# Mutating a minibinder against a head-tail adaptor protein

Target, a head-tail adaptor protein from Mycobacteriales: MPRLLLRDSVTLKIGGGRDENDDPIPTQNVPVRAAVIPISGTEQAQRGRSTSLTTYRLVVADARIEQVTTVIWRTKTYTLEGLPMPYRVGGRHHHYEVLMSLGQG

Starting minibinder, 67 residues in three helices: MSEEEKHLFNLSLEILLLAVRDIDDASIQEHKEYLEELKQMPGSPLARAEYAVFSKIVADYERRRNQ

Modelled complex:
């Protein structure tokens, strides 16, 4: 199966939080290839967004996307909306898709 | 084509069309390398379909740029 042409770069913030001993887990910043696709203003309105936040569809092949709730793209931090959706092609895992937006916070 | 393959084709096309908007001298080689990868999958009808579309998009960019 052909790969996706992932020309963008996003940074996954892996780790953080605390381990079972309440000790902090260091954050790792891991750059990965991605595609960042803007969603239309009509689609944003249909999703009930009342702010000027911009939402993108994030596409990655790297499975570490499942370990994060935020990514950095073009110096801004985005929050993932829900869990990354794994996509299969020909009975094999292919890539992930997830929405991301600038969060308040 | 399966629904999975249709989704992949449509997504790949969407990504390629966005990438063409931003093609420049620095990125054109990455696009050409992707075309070569597609050619190395002769048994994949999906790769052949992507090659047919993407090769034209890249050629159109190079033609416009050389005007």
């Amino acid at each position: 199966m052909p790969r996706l042409l992932l020309r963008d770069s996003v940074t996954l913030k892996i780790g953080g939080g605390r381990d079972e001993n309440d000790d902090p887990i260091p954050t790792q910043n891991v750059p990965v290839r991605a595609a960042v696709i803007p969603i239309s203003g009509t689609e944003q309105a249909q999703r009930g967004r009342s702010t000027s936040l911009t939402t993108y569809r994030l596409v990655v092949a790297d499975a570490r996307i499942e370990q994060v709730t935020t990514v950095i793209w073009r110096t801004k931090t985005y929050t993932l909306e829900g869990l990354p959706m794994p996509y299969r092609v020909g009975g094999r895992h292919h890539h992930y898709e997830v929405l991301m937006s600038l969060g308040q916070g | 084509m399966s629904e999975e393959e249709k989704h992949l084709f449509n997504l790949s096309l969407e990504i390629l069309l966005l990438a063409v908007r931003d093609i420049d001298d620095a990125s054109i080689q990455e696009h050409k390398e992707y075309l070569e990868e597609l050619k190395q999958m002769p048994g994949s009808p999906l790769a052949r379909a992507e090659y047919a579309v993407f090769s034209k998009i890249v050629a159109d960019y190079e033609r416009r740029r050389n005007q």

The site combined the target's N-terminal loop, M1 to R7, with neighboring strands. Binder helix 1 lay across a largely hydrophobic surface that included target L4, I37, V59 and V89. Helix 2 met target L5 and the arginines R3, R7 and R33, while helix 3 reached target P2 and L5.

All structures, and all verdicts on whether binding rose, fell or held steady, were computed rather than measured. Each candidate was made from the parent sequence, the best design up to that point, and compared with it. Residues below belong to the binder unless assigned to the target.

Candidate 1. H31->F came out ahead in the prediction and entered the parent sequence. Both rings rested against target L5 and R7, but phenylalanine is more hydrophobic and probably better suited the leucine and the arginine's carbon stem. Elsewhere, L38 gained contact with target P2, and F54 left target L5.

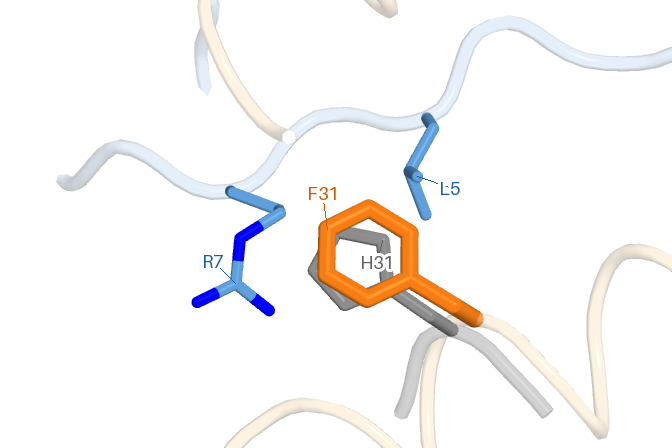
H31->F beside target L5 and R7, with the old side chain gray, the new one orange and target residues blue. Here and below, any dashes link polar atoms that lie close in one sampled model; a bond that most other predictions lack is treated as absent in the text.

Candidate 2. Y34->H, in helix 2, was computed to be unfavorable and was dropped. Tyrosine had packed against target R3 and L5 and hydrogen-bonded to that arginine's backbone. The shorter histidine kept only the leucine contact, so losing hold of target R3 was the likely cost.

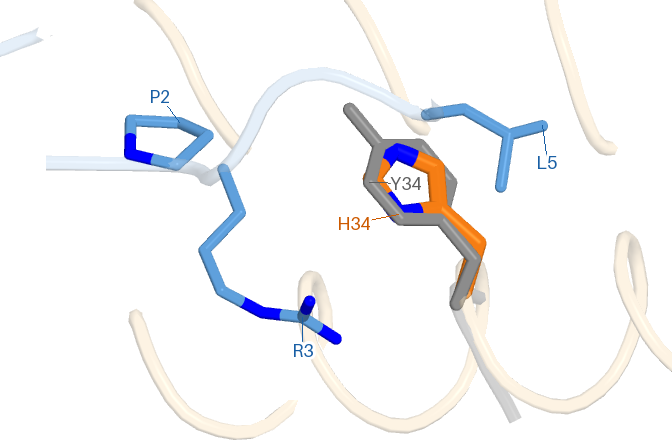
Y34->H with target P2, R3 and L5.

Candidate 3. E14->Q, I15->L and I23->L together came out far behind in the prediction. In the parent sequence, E14 and I15 had met target I37, with I15 also touching target A35, while loop residue I23 had no stable partner. The mutant could not be placed reliably on the target. Altered branching at position 15 may have spoiled the fit, though that mutation was not tested alone.

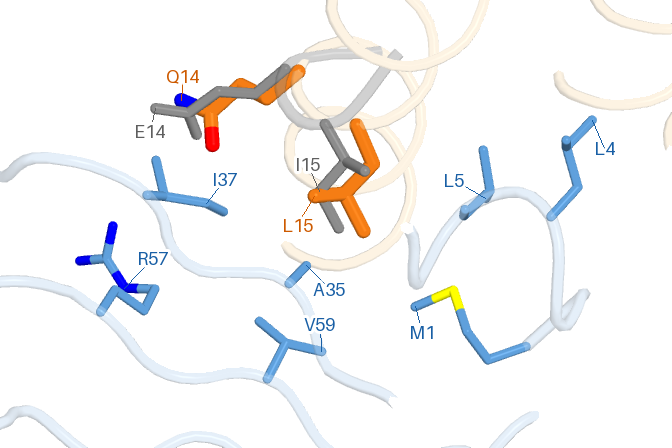
I15->L and E14->Q near target L4, A35, I37 and V59.

Candidate 4. A26->E was computed to be strongly unfavorable. This helix 2 alanine had made no lasting contact with the target, yet the glutamate version yielded no dependable complex. The contacts did not explain why.

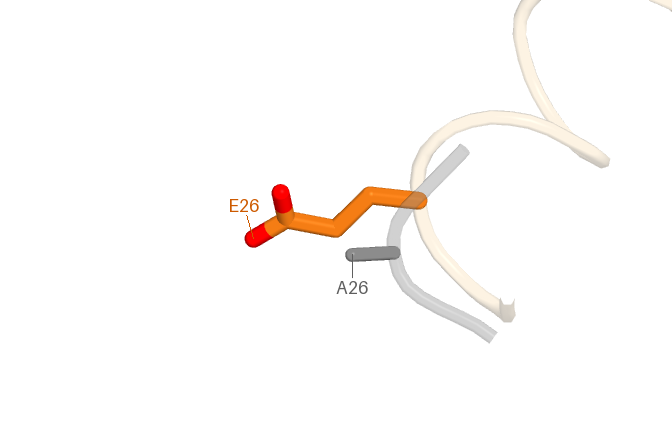
A26->E overlaid on the parent's pose, with no target residue near enough to draw.

Candidate 5. Combining Y34->H, E50->M and K56->P put the design ahead in the prediction, and all three were kept. This time H34 touched both target R3 and L5, although tyrosine's backbone hydrogen bond was gone. In helix 3, M50 took over glutamate's contact with target P2, plausibly a better nonpolar match for proline. Position 56 stayed off the interface. Since Y34->H alone had been unfavorable, one or both companions presumably compensated.

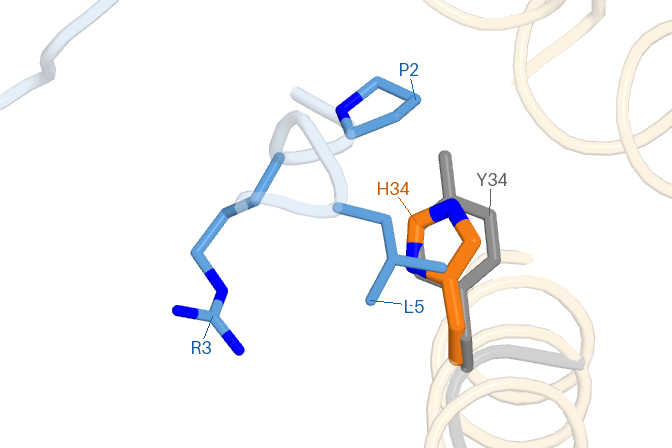
Y34->H next to target P2, R3 and L5.

Candidate 6. E5->G, E37->D and L38->F were computed to be highly unfavorable as a set. The shorter D37 gave up a salt bridge with target R3 and touched target P2 instead, while the bulkier F38 lost leucine's contact with that proline. G5 shed only glancing contacts with target M1 and V89. Helix 1 gained some packing, but E30 and F31 both disengaged from target R7, suggesting that helix 2 sat less well.

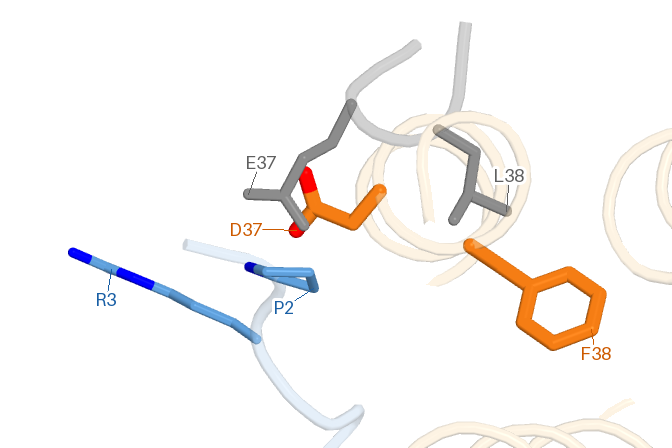
E37->D and L38->F by target P2 and R3, with the old binder overlaid on the new pose.

Candidate 7. With S27->D, H34->K and E37->Q, the design came out far behind in the prediction. These helix 2 positions had faced target R7, L5 and R3, and no trustworthy binding arrangement remained. Removing the acid paired with target R3 while adding a lysine nearby may have turned attraction into repulsion.

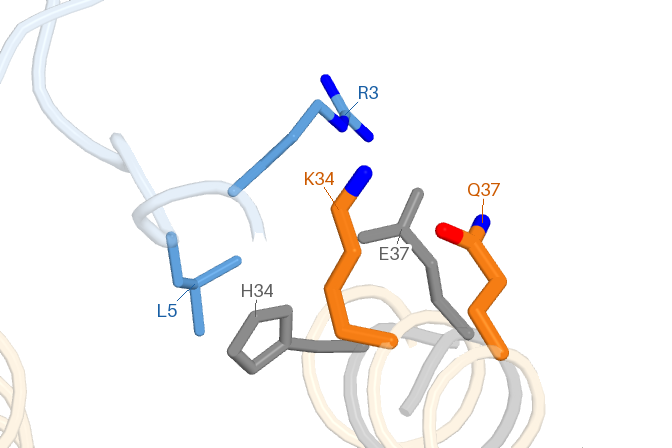
H34->K and E37->Q overlaid on the parent's pose, with target R3 and L5.

Candidate 8. E4->K, L11->K and L38->G were computed to be very unfavorable. E4 had hydrogen-bonded to the backbone of target G90, L11 had nestled among target L4, V59 and H95, and L38 had touched target P2. The mutant's placement was uncertain. Burying a charge at position 11 would be costly, but the charge reversal or a helix-loosening glycine could also have contributed.

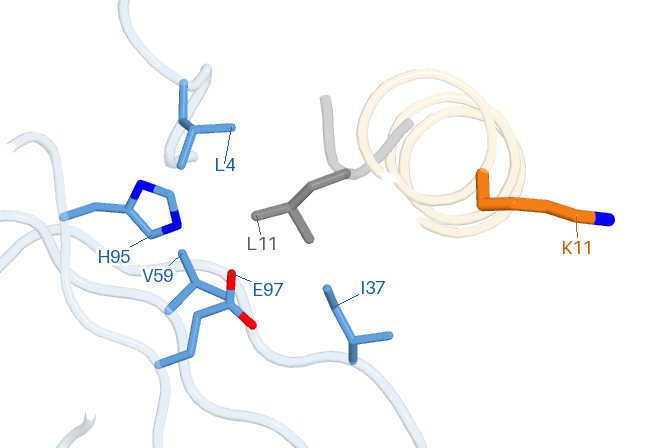
L11->K overlaid on the parent's pose, among target L4, V59 and H95.

Candidate 9. The prediction put E4->K, E37->R and M50->K far behind. No reliable complex emerged to replace their old contacts, which included target R88, R3 and P2, respectively. All three mutations brought positive charge toward an arginine-rich site, making repulsion a reasonable explanation.

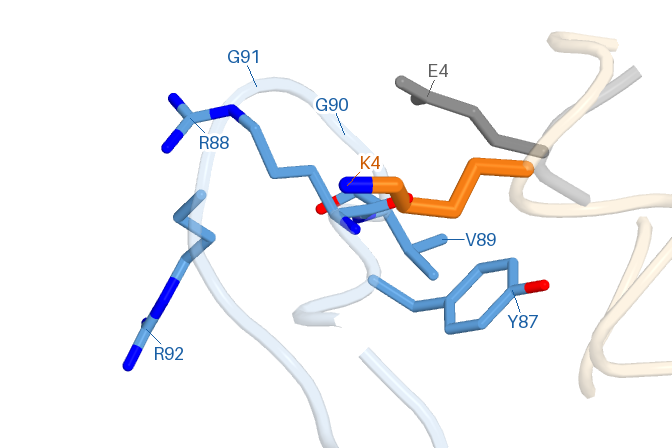
E4->K overlaid on the parent's pose, beside target Y87 through R92.

Candidate 10. E4->V, E14->D and F31->L came out far behind in the prediction, leaving the binder without a well-defined position. Valine's side chain could not hydrogen-bond to target G90, aspartate had less reach toward target I37, and leucine offered target L5 and R7 no flat ring. Any of these might have mattered.

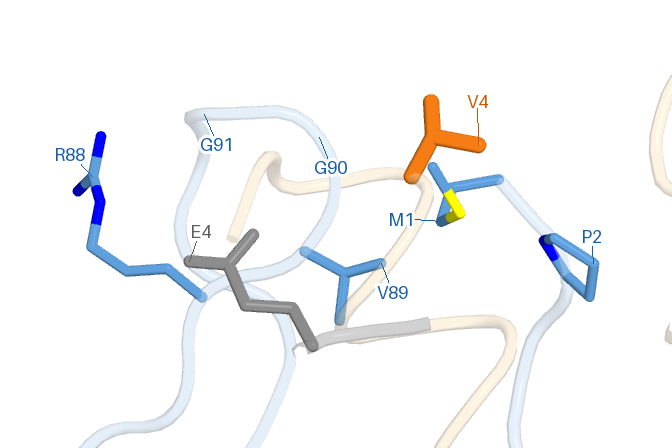
E4->V overlaid on the parent's pose, near target R88, V89 and G90.

Candidate 11. L11->F, L18->V and E37->Q were computed to be strongly unfavorable, and the new contacts could not be assigned with confidence. Phenylalanine may have crowded leucine's niche among target L4, V59 and H95. Valine may have fallen short of target I37, and neutral glutamine could not preserve the salt bridge with target R3.

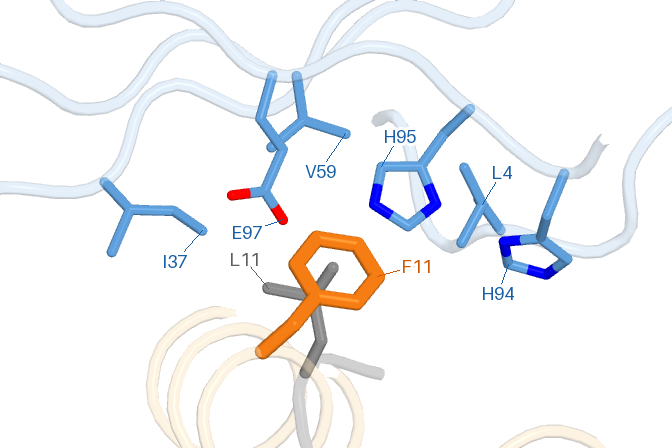
L11->F among target L4, I37, V59 and H95.

Candidate 12. On its own, P45->E came out far behind in the prediction. This helix 3 proline had no persistent target contact, yet the mutant lacked a convincing docked position. The contacts offered no explanation, though proline's rigidity may have helped set the helix's position.

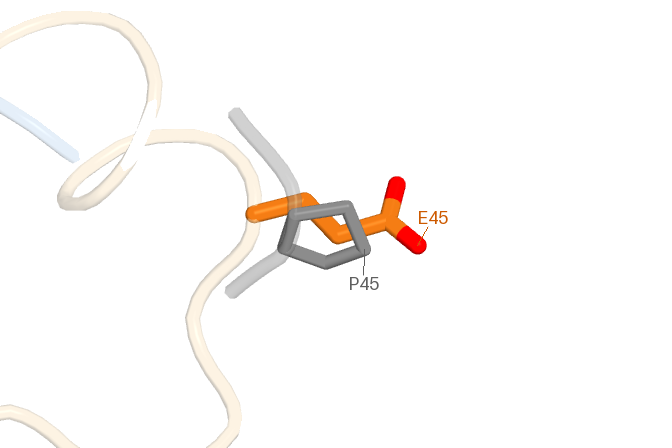
P45->E overlaid on the parent's pose, with no target residue within drawing range.

Candidate 13. E30->F, E37->H and L46->W were computed to be very unfavorable. F30 merely leaned on target R33, where glutamate had formed salt bridges with both target R7 and R33. H37 exchanged its salt bridge with target R3 for hydrogen bonds and packing. W46 still touched target P2, but L38 lost that contact and M41 left target M1. The missing charge pairs probably outweighed some added packing along helix 1.

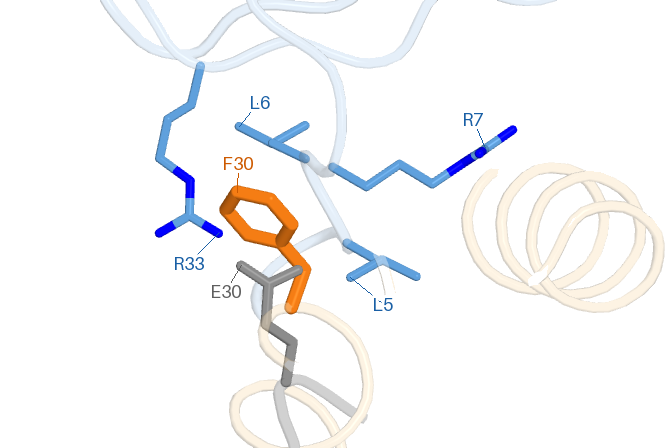
E30->F with target L5, R7 and R33.

Candidate 14. The trio E5->D, F31->D and E37->D finished far behind in the prediction. D5 lost a marginal contact, D37 retained the salt bridge with target R3, and D31 traded packing against target L5 and R7 for a salt bridge with the latter. Meanwhile, E30 lost its own bridge to that arginine. The new charge pair may simply have replaced an old one, at the price of hydrophobic cover for target L5.

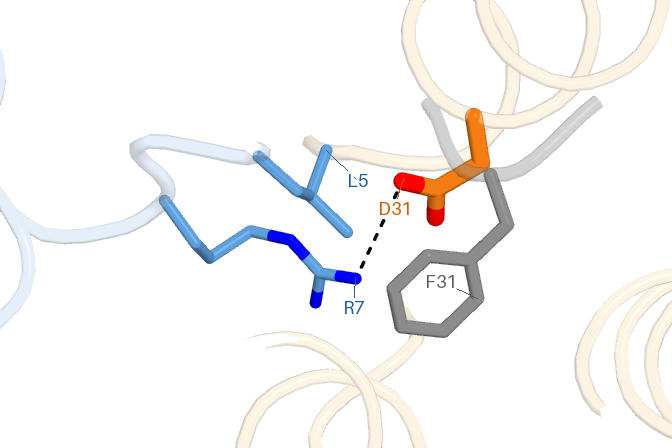
F31->D beside target L5 and R7.

Candidate 15. I23->G, A26->E and Q40->E were computed to be favorable and joined the parent sequence. None of these positions held a steady target contact before or after. Elsewhere, H7, I15 and L18 gained packing against target E97, L5 and P38, respectively, while E14 eased off target I37, and E30 and F31 released target R7. A more flexible loop or extra negative charge might have helped. A26->E alone had been strongly unfavorable in an earlier parent, so its effect appeared to depend on context.

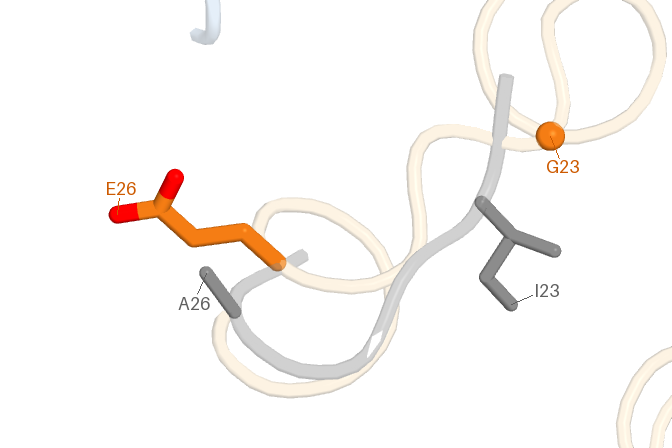
I23->G and A26->E, with no target residue close enough to appear.

Candidate 16. E14->G came out about level in the prediction, and the parent sequence was retained. Glutamate had only grazed target I37, and glycine made no stable contact. L18 also slipped off target P38, suggesting that neither contact contributed much here.

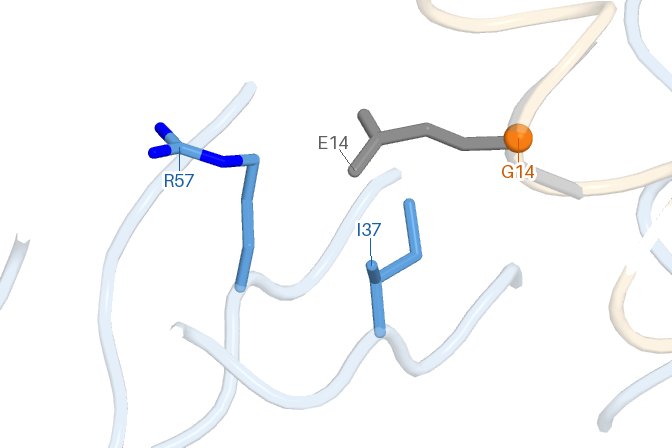
E14->G near target I37 and R57.

The best design was candidate 15, which came out far ahead of the start in the prediction and had a confidently modelled interface. It carried I23->G, A26->E, H31->F, Y34->H, Q40->E, E50->M and K56->P.

Final sequence: MSEEEKHLFNLSLEILLLAVRDGDDESIQEFKEHLEELKEMPGSPLARAMYAVFSPIVADYERRRNQ

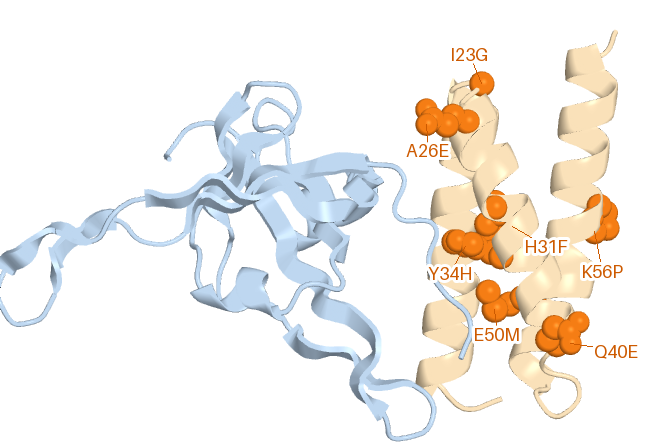
The final complex, with the target pale blue, the binder pale orange and side chains changed from the start as orange spheres.

Against this target, the predictions favored hydrophobic packing bordered by acids. On helix 1, aliphatic L8, L11, I15 and L18 covered the surface around target L4, I37, V59 and V89, flanked by E4 against target R88 and H7 hydrogen-bonded to target E97. Nonpolar L38, M41, L46 and M50 surrounded target P2. Target L5 was best served by a hydrophobic ring at position 31, the only gain traced to a single mutation, and position 34 did well with a ring touching both target R3 and L5.

The favored design also gave three arginines acidic partners: E37 for target R3, E30 for target R33, and D22 and D24 for target R7. The predictions disfavored combinations that added positive charge, removed the acids at 30 or 37, or altered L11, I15 or L38, although individual blame remained uncertain. They also favored keeping P45, a reminder that a residue without target contacts is not necessarily free to change.